# Mutations in a minibinder against a LAGLIDADG homing endonuclease domain protein

## The starting design

The starting design was a 64-residue minibinder that laid two helices against a LAGLIDADG homing endonuclease domain-containing protein from Nanoarchaeota.

Target sequence, possibly a single domain: MEKAWVFIAIGLLLGEGHFGKKEYRNQGRIVFSNTNPVYVRLVYKLFTEFFNVPKNKIKVYIYYNLNYYKLVEEIRMFWSRSLKIPDEYIRIYTYKRDIKRITRQSERWGICQLRIDDVNIKDRIENFLSSLFQKYYIEG

Starting binder sequence: MSEEEKEEIREALKAALRIVRRKLRNGSISSSRRKRLLAVAFMLIGVAKEYGISEEEIQRILRQ

Co-folded model of the target and the binder:
Amino acid sequence: MEKAWVFIAIGLLLGEGHFGKKEYRNQGRIVFSNTNPVYVRLVYKLFTEFFNVPKNKIKVYIYYNLNYYKLVEEIRMFWSRSLKIPDEYIRIYTYKRDIKRITRQSERWGICQLRIDDVNIKDRIENFLSSLFQKYYIEG
Amino acid sequence: MSEEEKEEIREALKAALRIVRRKLRNGSISSSRRKRLLAVAFMLIGVAKEYGISEEEIQRILRQ
């Protein structure tokens, strides 16, 4: 029961996340993006509490459509509270796109992207995931 | 844990299952990634049952 959130977060990360490839400039990159603050918080908690990634190694980017009529400071406060991190860790990028035809209420607080750019951290996480699945792999 | 927190976890579980299912249906993923996703799916099914998501709901999600 107490480890349930870890497996949920791993599922979210493996499903929606992106890992850099060893042969490319992004080889140390891990990216996870979502509009739901509960999901982002679970993955953030996975990084900081389960994988012990220092908070200053996790960049938090918010992409916000100004046509939802919130102030940038409201968006910053929402995500700061949702992730339980200081405001200075959050970088907000804004854009304008017409939403009259299709309303995407899931994006009303923006899209939060967690990003790690560190080869040692990325390799440690990938190695753990590989060894975890080795333990649960059933001979086929 | 409050009932609201449990419901948030249930919704996160369902979302994770849907995401893993979608990736598993992608014919271009590597065999290694497929095995990792399958292992995660089995773990998530077990956790979903612990949080009171019925077997019928789980199978409905996996079949979509």
């Amino acid at each position: 029961m107490e480890k349930a959130w870890v497996f949920i977060a791993i599922g979210l990360l493996l499903g929606e996340g992106h890992f850099g490839k060893k042969e490319y400039r992004n080889q140390g990159r891990i990216v996870f993006s979502n509009t739901n603050p509960v999901y982002v918080r679970l993955v953030y908690k996975l990084f900081t509490e389960f994988f012990n990634v220092p908070k200053n190694k996790i960049k938090v980017y918010i992409y916000y459509n100004l046509n939802y009529y919130k102030l940038v400071e409201e968006i910053r406060m929402f995500w700061s509270r949702s992730l339980k991190i200081p405001d200075e860790y959050i970088r907000i990028y804004t854009y304008k796109r017409d939403i009259k035809r299709i309303t995407r209420q899931s994006e009303r607080w923006g899209i939060c992207q967690l990003r790690i750019d560190d080869v040692n951290i990325k390799d440690r996480i990938e190695n753990f995931l590989s060894s975890l699945f080795q333990k649960y792999y059933i001979e086929g | 844990m409050s009932e609201e927190e449990k419901e948030e976890i249930r919704e996160a579980l369902k979302a994770a299952l849907r995401i893993v299912r979608r990736k598993l249906r992608n014919g271009s993923i590597s065999s290694s990634r497929r095995k990792r996703l399958l292992a995660v799916a089995f773990m998530l099914i077990g956790v979903a049952k612990e949080y009171g998501i019925s077997e019928e709901e789980i199978q409905r999600i996996l079949r979509q």

Binder helix 1 ran from target Val38 and Tyr39 past Ile8 and Leu12 to Gly15 and Glu16. Helix 2 covered target Phe133, Tyr136 and Tyr137 and extended over Phe7, Ile8 and Ala4.

All structures and effects on binding were computed, not measured in experiments. Each mutant was compared with its parent, the best design up to that point.

## The Tyr39 side and the target's N-terminal helix

Binder alanine 15, which rested against target Tyr39, was mutated to aspartate. Predicted affinity was essentially unchanged, and alanine was kept. Asp15 added a hydrogen bond to Tyr39, and other contacts formed elsewhere while binder Ala16 lost target Leu12, with no evident net benefit.

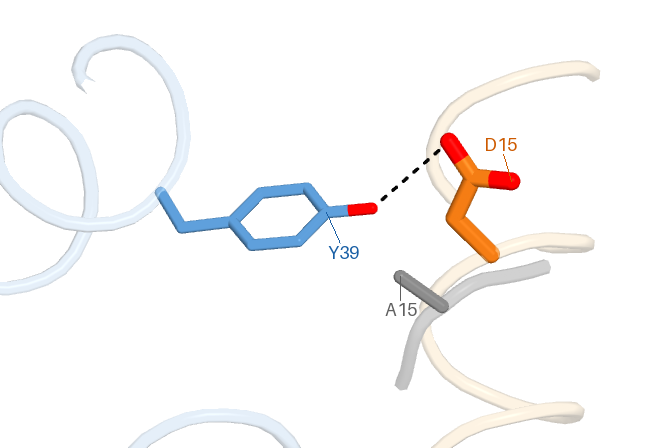
Binder alanine 15 to aspartate beside target Tyr39, with the old side chain in gray, the new one in orange and the target residue in blue. Dashes in these pictures mark polar contacts in a single prediction; the text counts only contacts that most of the models share.

Mutating binder glutamate 11 to aspartate shortened a side chain that only grazed target Tyr39. The mutant matched the parent in silico and was set aside. Asp11 was equally peripheral, so probably little was at stake.

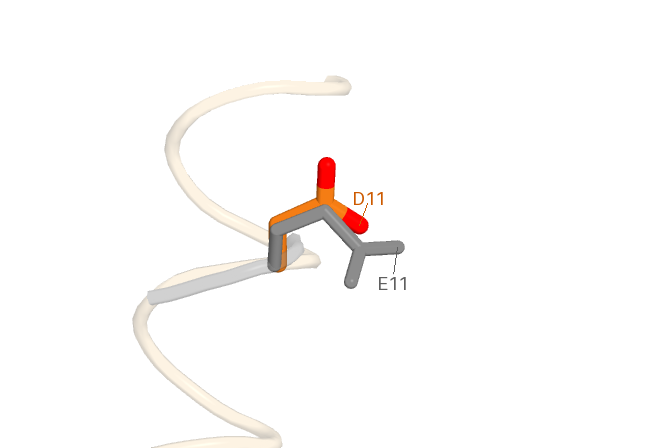
Binder glutamate 11 to aspartate, with no target residue near enough to be drawn.

Binder tyrosine 51 to phenylalanine removed the hydroxyl from a ring lying on target Met1 and Ala4. Predicted affinity stayed level, so tyrosine remained. The mutant could not be placed reliably, leaving its contacts unknown.

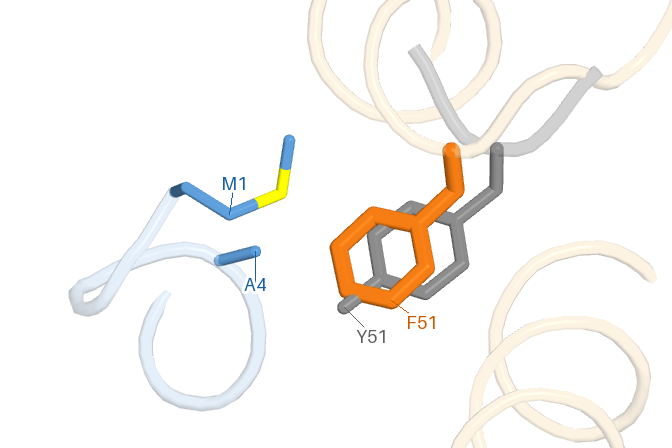
Binder tyrosine 51 to phenylalanine, with target Met1 and Ala4.

Binder alanine 16, in contact with target Leu12, was changed to leucine. This mutant underperformed in silico and was dropped. Its binding geometry was uncertain, but leucine may have been too large for the space.

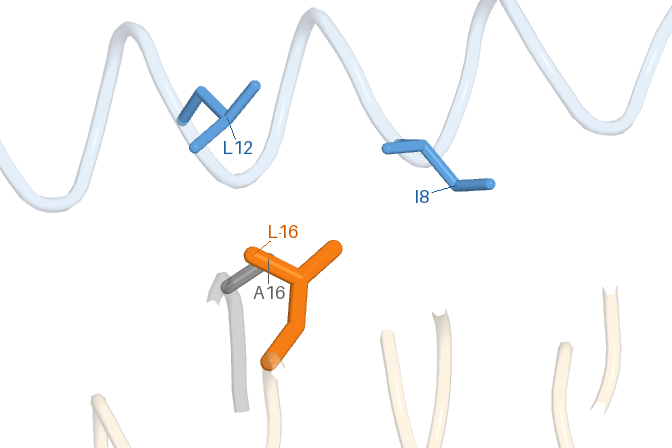
Binder alanine 16 to leucine, shown with target Ile8 and Leu12.

Binder alanine 15 to glutamine put a longer polar side chain at the position facing target Tyr39. Predicted affinity was comparable to that of the parent, which was retained. No dependable model showed whether glutamine reached the tyrosine.

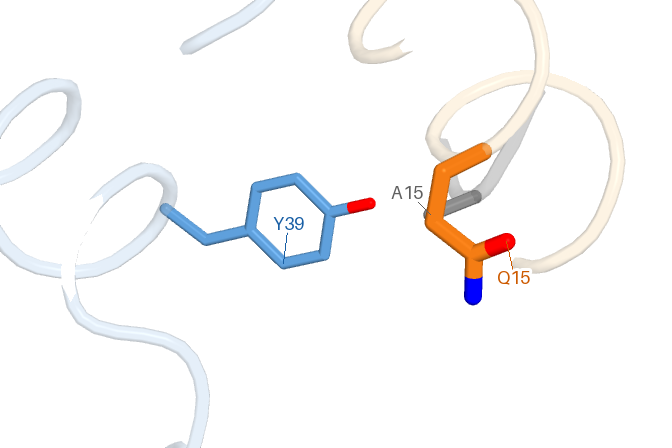
Binder alanine 15 to glutamine, with target Tyr39.

At the same Tyr39 contact, binder alanine 15 was mutated to leucine. Predicted affinity was lower, and the mutation was discarded. The pose was unresolved, but since aspartate and glutamine were tolerated, leucine's hydrophobic bulk seemed a likelier cause than size alone.

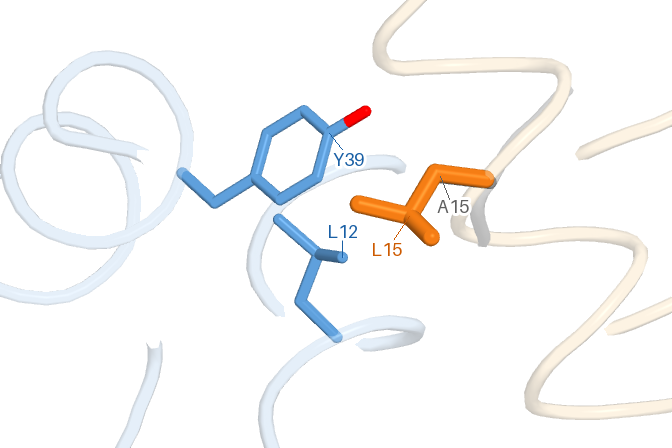
Binder alanine 15 to leucine, overlaid on the parent's pose, with target Leu12 and Tyr39.

## Helix 2 and the target's aromatic patch

Binder alanine 39 to glycine removed a methyl group that touched target Phe133. The mutant underperformed in silico and was not kept. No reliable complex emerged; glycine may have cost both packing and helix stability.

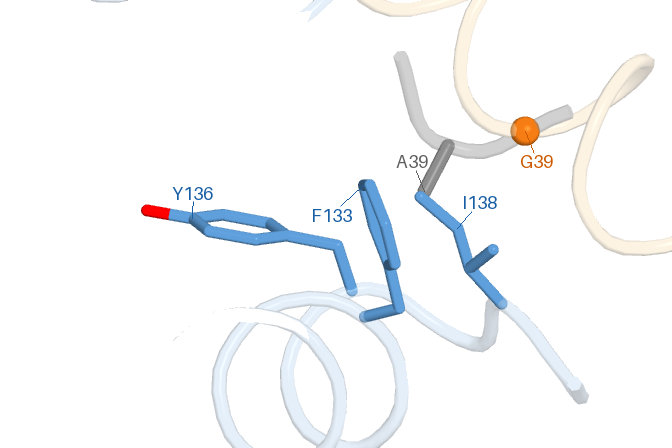
Binder alanine 39 to glycine, shown with target Phe133, Tyr136 and Ile138.

Binder methionine 43, which lay against target Phe7 and Tyr136, was changed to isoleucine. This mutant outperformed the starting design in silico and became the parent. Ile43 kept both aromatic partners. Binder Leu37 now reached target Leu14, binder Leu44 reached Phe7, and binder Arg36 formed a salt bridge with target Glu126, while the bridge from binder Arg22 to target Glu16 was lost. The shorter, stiffer side chain may have let helix 2 settle closer.

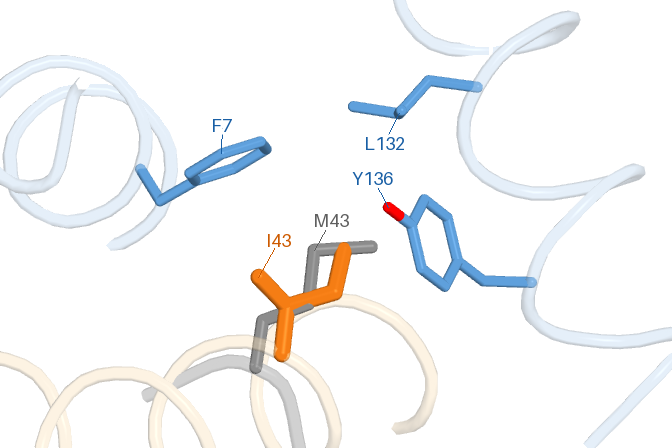
Binder methionine 43 to isoleucine, with target Phe7, Leu132 and Tyr136.

Binder tyrosine 51, by now touching only target Ala4, was mutated to tryptophan. Predicted affinity was higher, and Trp51 joined Ile43 in the parent. Ala4 remained its partner, so the contacts did not explain the gain, although the larger ring may have buried more surface.

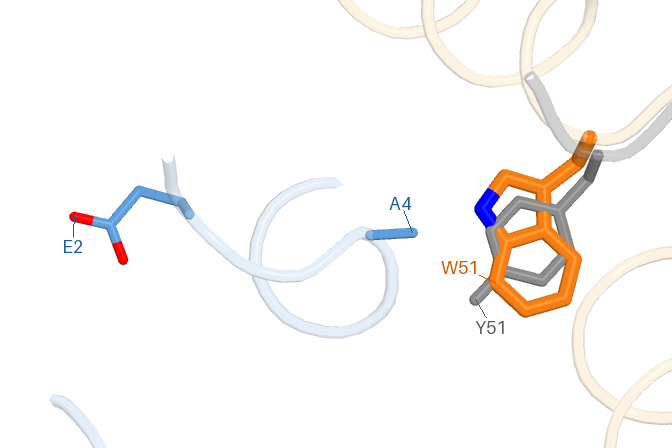
Binder tyrosine 51 to tryptophan, near target Glu2 and Ala4.

## Around target Val38 and Ile8

Binder glutamate 8 to leucine placed a hydrophobic residue where glutamate had leaned on target Val38. The mutant underperformed in silico and was abandoned. Leu8 found no lasting partner, and binder Arg36 lost a hydrogen bond to target Ser130. This edge of the interface may have better suited a polar residue.

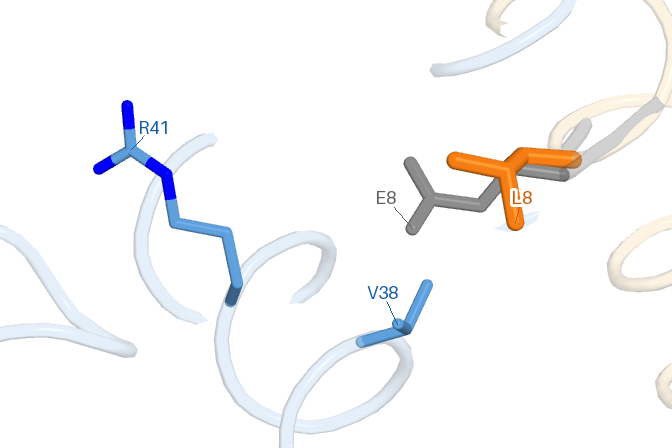
Binder glutamate 8 to leucine, with target Val38 and Arg41.

Binder leucine 44, nestled against target Phe7 and Ile8, was mutated to tyrosine. Predicted affinity was lower, so leucine stayed. The binder took a different pose in which Tyr44 had no persistent target contact, suggesting that the ring did not fit the original site.

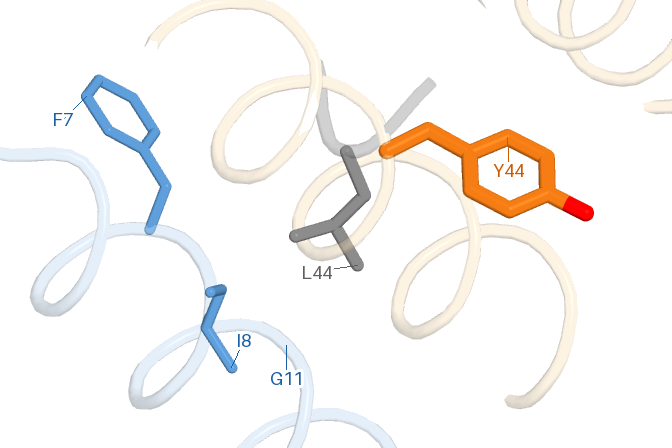
Binder leucine 44 to tyrosine, shown with target Phe7, Ile8 and Gly11.

Binder leucine 13 to valine shortened a side chain that met target Ile8. The mutant underperformed by a wide margin in silico and was rejected. Val13 still touched Ile8, as binder Val47 now did, but binder Leu44 lost target Phe7 and binder Arg36 lost its salt bridge to target Glu126. Leucine's reach and greater helix propensity may have helped position both helices.

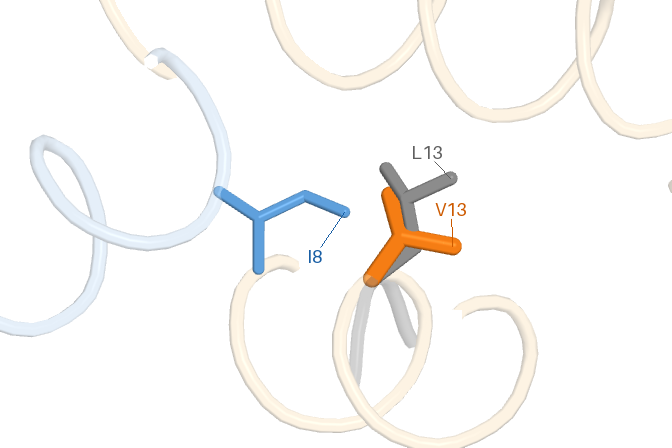
Binder leucine 13 to valine, beside target Ile8.

Binder leucine 44 to glutamine introduced an amide at the contact with target Phe7 and Ile8. Predicted affinity was much lower, and the parent stood. The pose changed and Gln44 did not consistently engage the target, probably because burying a polar group among hydrophobic residues is costly.

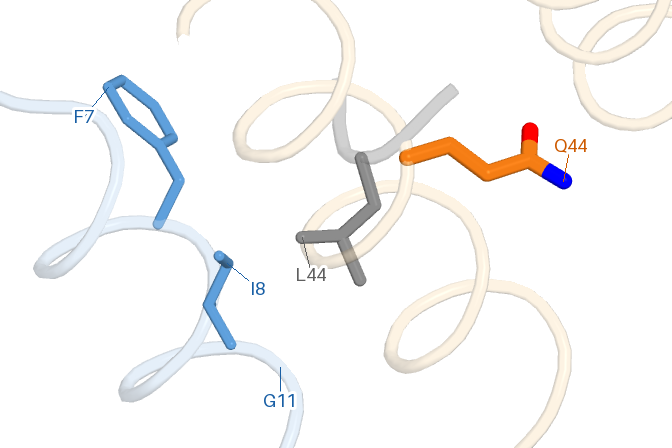
Binder leucine 44 to glutamine, with target Phe7, Ile8 and Gly11.

Binder leucine 44 to arginine brought a positive charge to the position facing target Phe7 and Ile8. This mutant underperformed in silico and was not carried forward. The binder again moved, leaving Arg44 without a stable partner. Together, the three replacements suggested a site suited to a nonpolar side chain of about leucine's size.

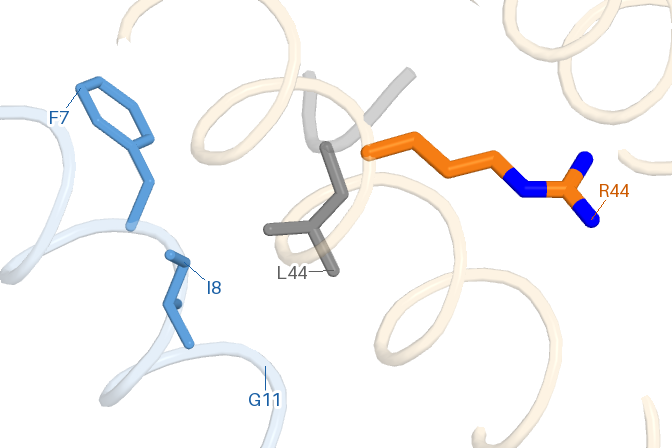
Binder leucine 44 to arginine, shown with target Phe7, Ile8 and Gly11.

## Around target Gly15 and the C-terminal helix

Binder lysine 23, which lay over target Gly15, was changed to leucine. Predicted affinity was far lower, and lysine was retained. Without a trustworthy pose the cause was unclear, though a flexible chain with a solvated tip may have fitted better than a branched one.

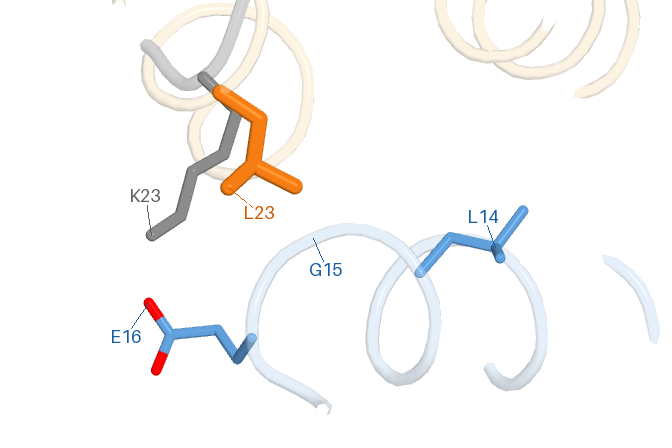
Binder lysine 23 to leucine, overlaid on the parent's pose, with target Leu14, Gly15 and Glu16.

Binder arginine 36 was mutated to glutamine; the arginine had formed a salt bridge with target Glu126, hydrogen-bonded to Ser130 and touched Phe133. The mutant greatly outperformed the parent in silico and replaced it. Gln36 kept the Ser130 hydrogen bond and packed against target Leu14, Leu129 and Ser130. Binder Arg33 exchanged its hydrogen bond to the Leu14 backbone for packing against target Leu14 and Phe19, and binder Ala16 gained target Ile8. The smaller, neutral residue probably fitted this partly hydrophobic site well enough to outweigh the lost charge pair.

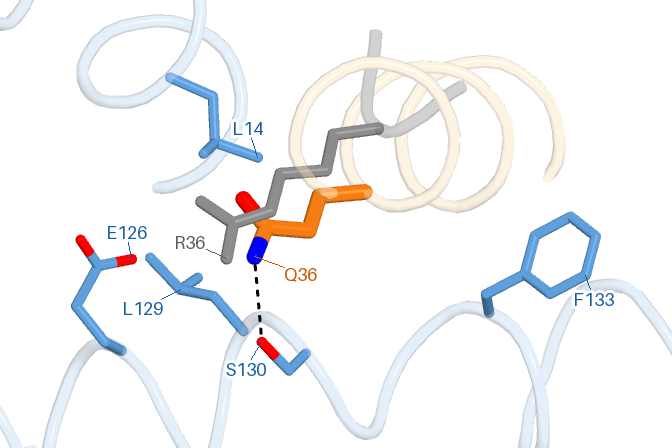
Binder arginine 36 to glutamine, with target Leu14, Glu126, Leu129, Ser130 and Phe133.

Binder lysine 35 to arginine preserved the charge of a residue then resting on target Phe133. Predicted affinity was about the same, and lysine was kept. Arg35 touched the same ring, suggesting that either long side chain could serve.

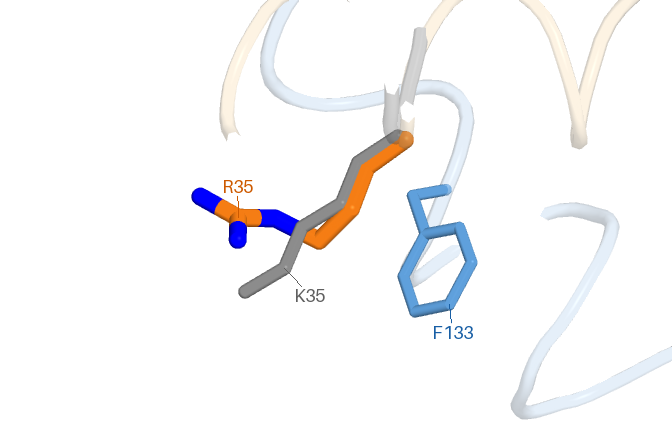
Binder lysine 35 to arginine, beside target Phe133.

## The final interface

The best design combined methionine 43 to isoleucine, tyrosine 51 to tryptophan and arginine 36 to glutamine. Its predicted affinity was far higher than that of the starting design, and its interface was modelled with confidence.

Final binder sequence: MSEEEKEEIREALKAALRIVRRKLRNGSISSSRRKQLLAVAFILIGVAKEWGISEEEIQRILRQ

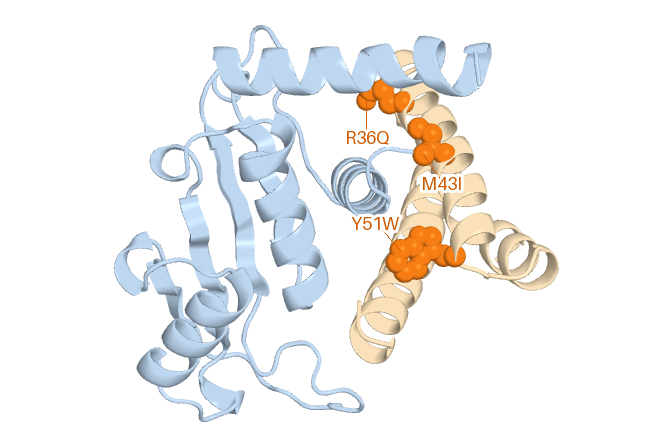
The whole final complex, with the target in pale blue, the binder in pale orange and the side chains that differ from the start as orange spheres.

The predictions favored a largely hydrophobic interface. At its core were binder Leu13 on target Ile8, binder Leu44 on Phe7 and Ile8, and the branched binder Ile43 on Phe7 and Tyr136. They also favored a large aromatic residue at binder position 51, over target Ala4, and a neutral amide at position 36, able to pack beside target Leu14 and Leu129 while hydrogen-bonding to Ser130. Alanine suited binder positions 16 and 39, while positions 11 and 35 tolerated conservative changes and position 15 accepted polar ones.

The predictions disfavored tyrosine, glutamine or arginine at binder position 44, valine at 13 and glycine at 39. Added hydrophobicity was no general remedy, since leucine at binder position 8, 15, 16 or 23 gave lower predicted affinity each time.